The target was the hyperosmotically inducible protein from Silvimonas.

Target sequence: MKQLLVRTTLALALGLGFGVTATSAWADGANGENGEAATAASTAKPSVTTQVKKALKDPALGASKVKVKNKKGVITLTGSAATKDQAAAIADAAGKVDGVKSVVNHIITADSLTGQVKAALNKDATLHAFNLGVKENNGEVTLFGSVQEQEDSEKAETIAKGVSGVTSVKNLINVAHPH

Starting minibinder: DDDDDEEMFKDIDKIEDIIKSLDEKNYEEKEEEVYKIVKKQVKKRKEYPKNEKINKDNLYIYYKYDDELFEELIYYYQVFKKEVNDYKKKAKLQ

All structures were modelled, and each gain, loss or preservation of binding was computed rather than measured.

The first design combined Y65L, D67E and E68Q. Y65 had grazed target N131, D67 had formed a salt bridge with target K67, and E68 had rested on target G79 and S80, hydrogen-bonding to the latter. This binder was predicted to bind about as strongly as the starting design, which remained the parent. L65 packed on target N131 and F144, perhaps offsetting the lost salt bridge and hydrogen bond.

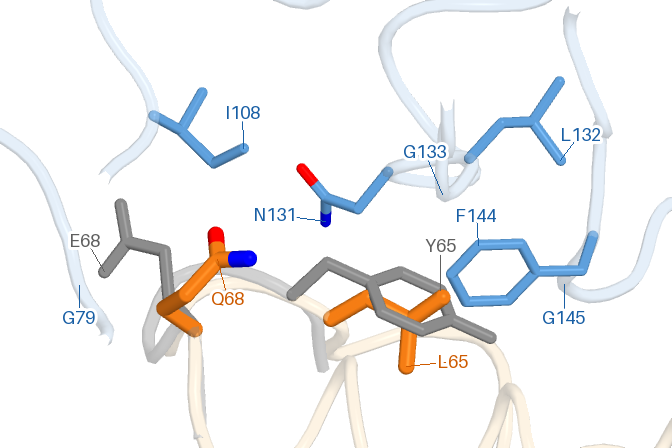
Swaps E68Q and Y65L near target G79, N131 and F144, with old side chains gray, new ones orange and target residues blue. Here and below, any dashes link polar atoms that lie close in one sampled model; a bond that most other predictions lack is treated as absent in the text.

D5M, E68R and I74W replaced a salt-bridge partner of target K67, the glutamate at target S80, and an isoleucine brushing target F144. The model suggested far lower affinity than before. No reliable pose emerged, so contacts could not explain the loss.

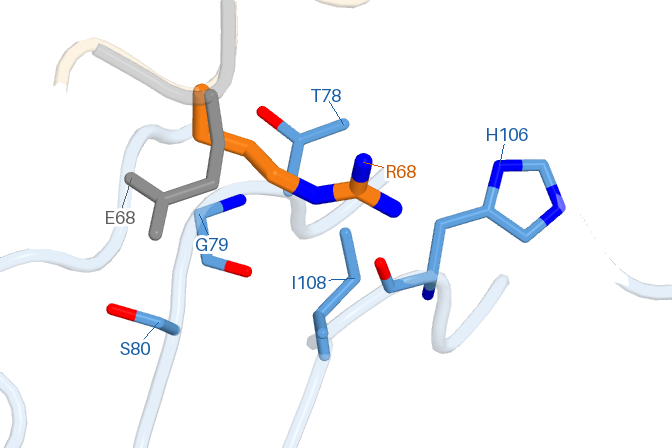
E68R, overlaid on the parent's pose, near target T78, G79 and S80.

Next came D2E, Y60H and E72A. D2 and E72 had paired with target K53 and K135, respectively, and Y60 had lain against target S146. The resulting sequence bound with essentially unchanged predicted tightness and was not kept. In a shifted pose, E2 retained its salt bridge, H60 met target A176, and A72 scarcely reached target K135. A new hydrogen bond from Q78 to the backbone of target L172 may have compensated.

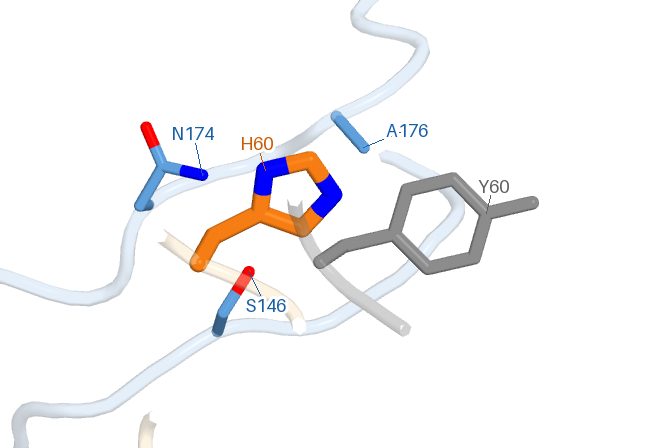
Y60H beside target S146, N174 and A176.

F9E, E68D and Y75F were evaluated together. F9 had covered target K67, V68 and K69, E68 had contacted target G79 and S80, and Y75 had packed on target K135, T142 and F144. Predicted binding was weaker than the parent's. F75 kept the tyrosine's partners, but the pose moved: E9 paired with target K71, D68 met target T78, and D2 and D5 lost their salt bridges. Displacement of helix 1 was a plausible cause.

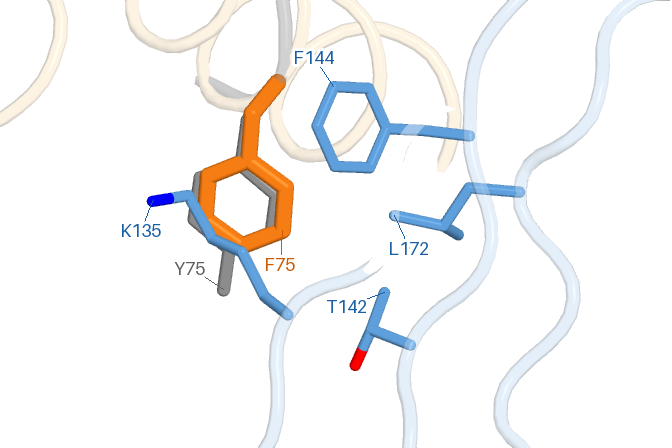
Y75F near target K135, T142 and F144, with the parent overlaid on the new pose.

Another design joined Y75F with D66A and Q78S. Y75 had lain on the target surface around F144, loop residue D66 had lacked a stable partner, and Q78 had hydrogen-bonded to the backbone of target G145. Modelled affinity rose, and this design became the parent. The pose shifted, and the backbones of A66 and Y63 bonded to target N131. S78 kept the hydrogen bond, while I74, F75 and S78 all packed on target F144. Smaller side chains may have allowed a closer fit, although no swap could be credited individually.

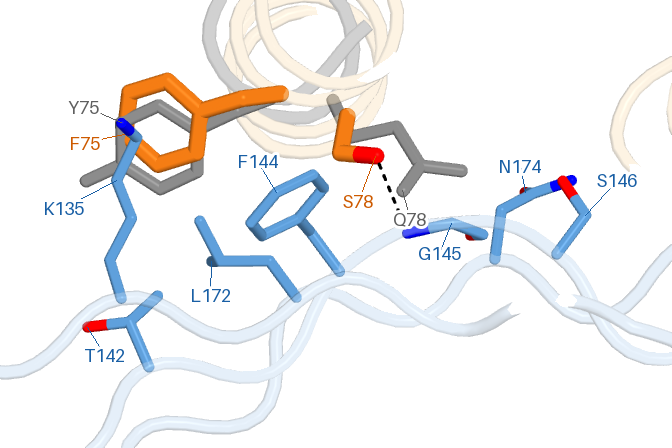
Y75F and Q78S near target K135, F144 and G145.

K82E reversed the charge of a helix 4 residue resting on target L172. The sequence containing it was predicted to bind more tightly and became the parent. E82 kept that packing and formed a salt bridge with target K170, probably turning repulsion between lysines into attraction. Elsewhere, K64 took over contacts with target F130 and N131 from Y60 and Y63.

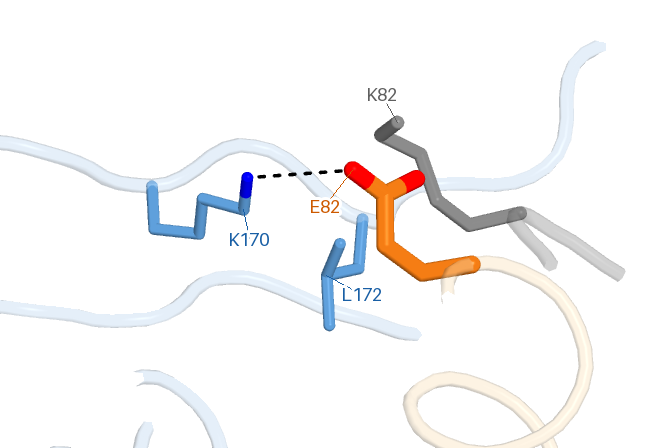
K82E beside target K170 and L172.

I74V shortened a side chain packed on target F144. This binder was expected to bind more weakly than the parent. V74 still touched the ring, but K64 lost target F130 and N131, and F75 lost target L14. The missing carbon may have loosened the fit enough to disturb surrounding contacts.

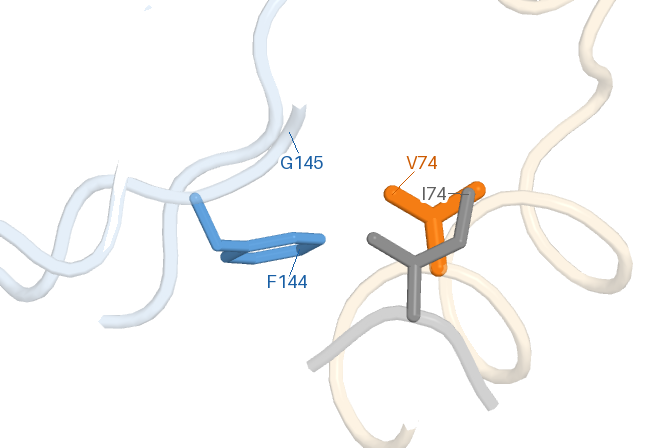
I74V near target F144 and G145.

D2N neutralized the aspartate paired with target K53. The model put affinity far below the parent's. N2 offered only a hydrogen bond to the lysine, while L69 lost target K67, and F75 and Y76 lost target L14. Because glutamate had been tolerated here alongside other swaps, charge appeared to matter more than length.

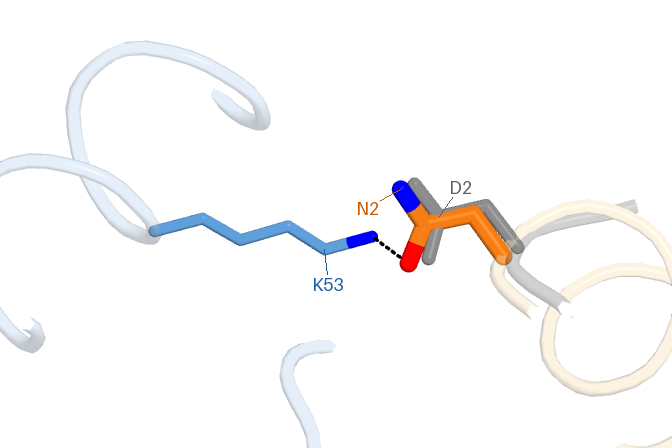
D2N beside target K53.

L22A, E71D and I74Y followed. L22 had skimmed target Q3, E71 had paired with target K118, and both E71 and I74 had packed on target F144. This sequence bound much more loosely in the prediction. A22 had no lasting contact and D71 kept the glutamate's partners, while Y74 lay on target G145 in an altered pose. The tyrosine may have been too large for the isoleucine's place, though its effect was not isolated.

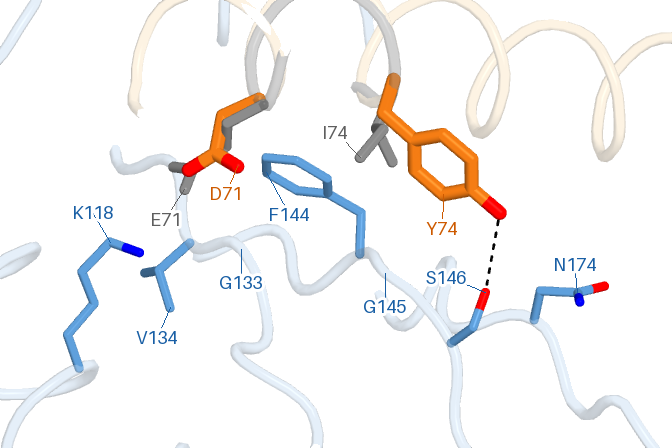
E71D and I74Y near target K118, F144 and G145.

D2N was also evaluated with F9Y and Y65A. D2 had paired with target K53, F9 had covered target K67 through K69, and Y65 had grazed target N131. Predicted binding was far weaker than the parent's. The pose changed, Y9 and A65 found no stable partners, and the salt bridges of D2, D5 and D13 disappeared. D2N alone had caused a large loss, so the cost of the other swaps remained unclear.

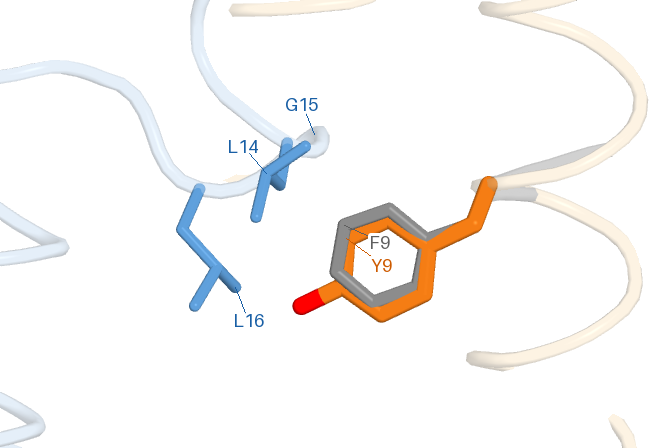
F9Y near target L14, G15 and L16, with the parent overlaid on the new pose.

Y63F removed the hydroxyl from a helix 3 ring lying on target G145 and S146. The model suggested that this left affinity lower than before. F63 retained only target S146, and packing by K64, E71 and S78 diminished. The hydroxyl had shown no hydrogen bond to the target, so the contacts did not fully explain its value.

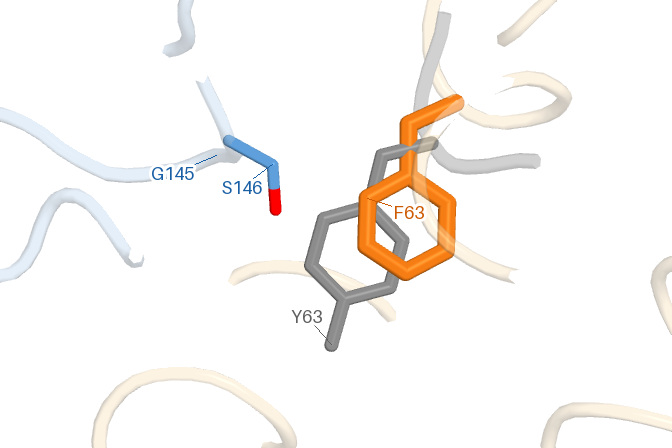
Y63F beside target G145 and S146.

F75L replaced a ring that touched both a target helix, at A13 and L14, and target strands, at K135 and F144. The sequence containing it was predicted to bind far more loosely. L75 lost target A13, the pose shifted, and K64 and A66 lost their contacts with target F130 and N131, respectively. Leucine probably could not fill a space that had accommodated both tyrosine and phenylalanine.

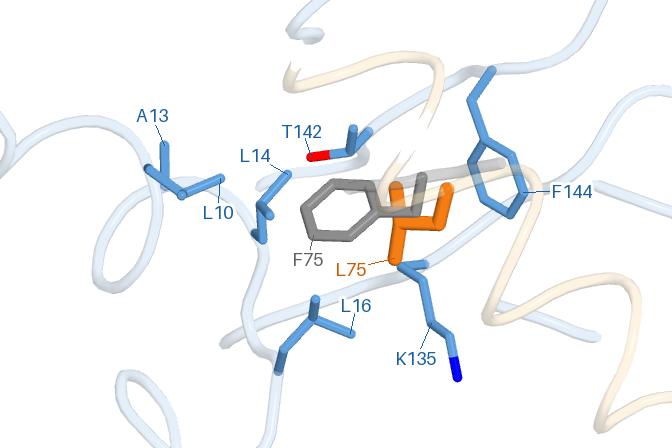
F75L among target A13, L14, K135 and F144.

E24F, K81F and E82Q were combined next. E24 and E82 had formed salt bridges with target K2 and K170, respectively, and K81 had lightly touched target N174. This binder was computed to bind more weakly than the parent. In a shifted pose, F81 packed on target N174 and Q82 stayed on target L172, but F24 found no partner. The lost salt bridges likely outweighed the added packing, consistent with the earlier gain from K82E.

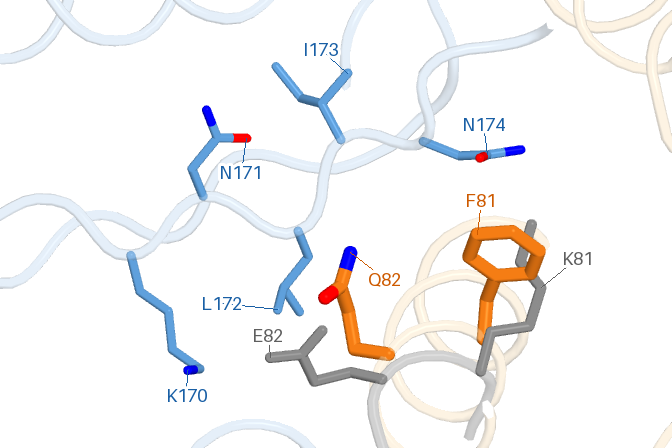
E82Q and K81F near target K170, L172 and N174.

K20G and E68P were tested with F75L. K20 had brushed target R7, E68 had rested on target K65 and G79, and F75 had spanned target L14 and F144. Modelled affinity fell sharply, and no pose could be assigned with confidence. Glycine and proline can destabilize helices, which may have compounded the cost already seen for F75L.

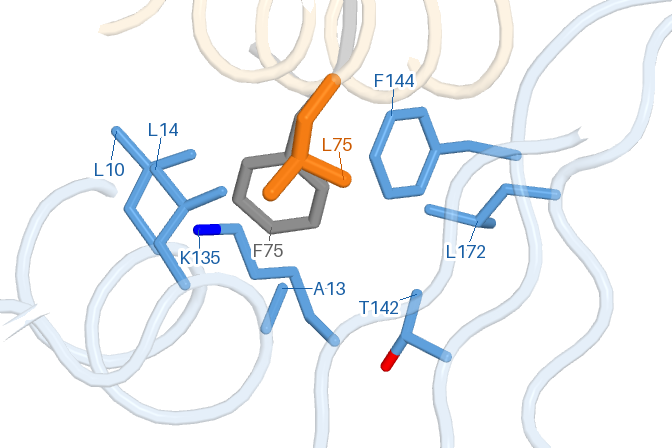
F75L near target L14, K135 and F144.

L69F enlarged a helix 4 residue packed on target K67. The resulting sequence bound much more loosely in the model. F69 additionally reached target T78, but the pose moved, F9 lost target V68, and D13 lost its salt bridge with target K69. The ring probably crowded the site where helix 1 also met the target.

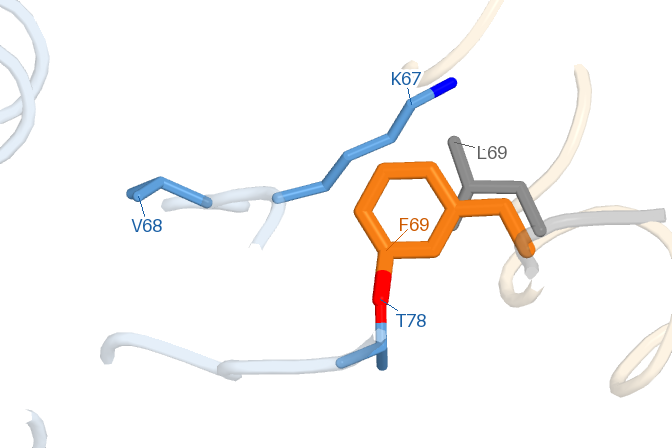
L69F near target K67, V68 and T78.

The best design carried D66A, Y75F, Q78S and K82E, and was predicted to bind far more strongly than the start, with a confidently modelled interface.

Final sequence: DDDDDEEMFKDIDKIEDIIKSLDEKNYEEKEEEVYKIVKKQVKKRKEYPKNEKINKDNLYIYYKYADELFEELIFYYSVFKEEVNDYKKKAKLQ

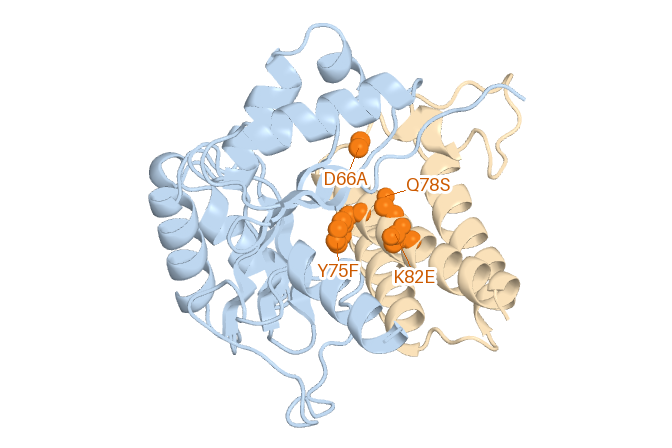
The final complex, with the target pale blue, the binder pale orange and side chains differing from the start as orange spheres.

For this target, the predictions favored acidic side chains facing its lysines, around a closely fitted hydrophobic patch. The clearest evidence was for an acid at binder position 2, opposite target K53, and glutamate at 82, opposite target K170. D5, D13, E24, E71 and E72 supplied further salt bridges but were not tested individually.

The preferred packing residues were an aromatic at 75 by target K135 and F144, isoleucine at 74 on target F144, tyrosine at 63 on target G145 and S146, and leucine at 69 on target K67, alongside F9. Small residues at 66 and 78 were favored as part of a combination with F75. The predictions argued against neutralizing position 2, shrinking 74 or 75, removing the hydroxyl at 63 and enlarging 69. Less certainly, they also disfavored bulky aromatics at 74, polar groups at 9, and arginine or proline at 68.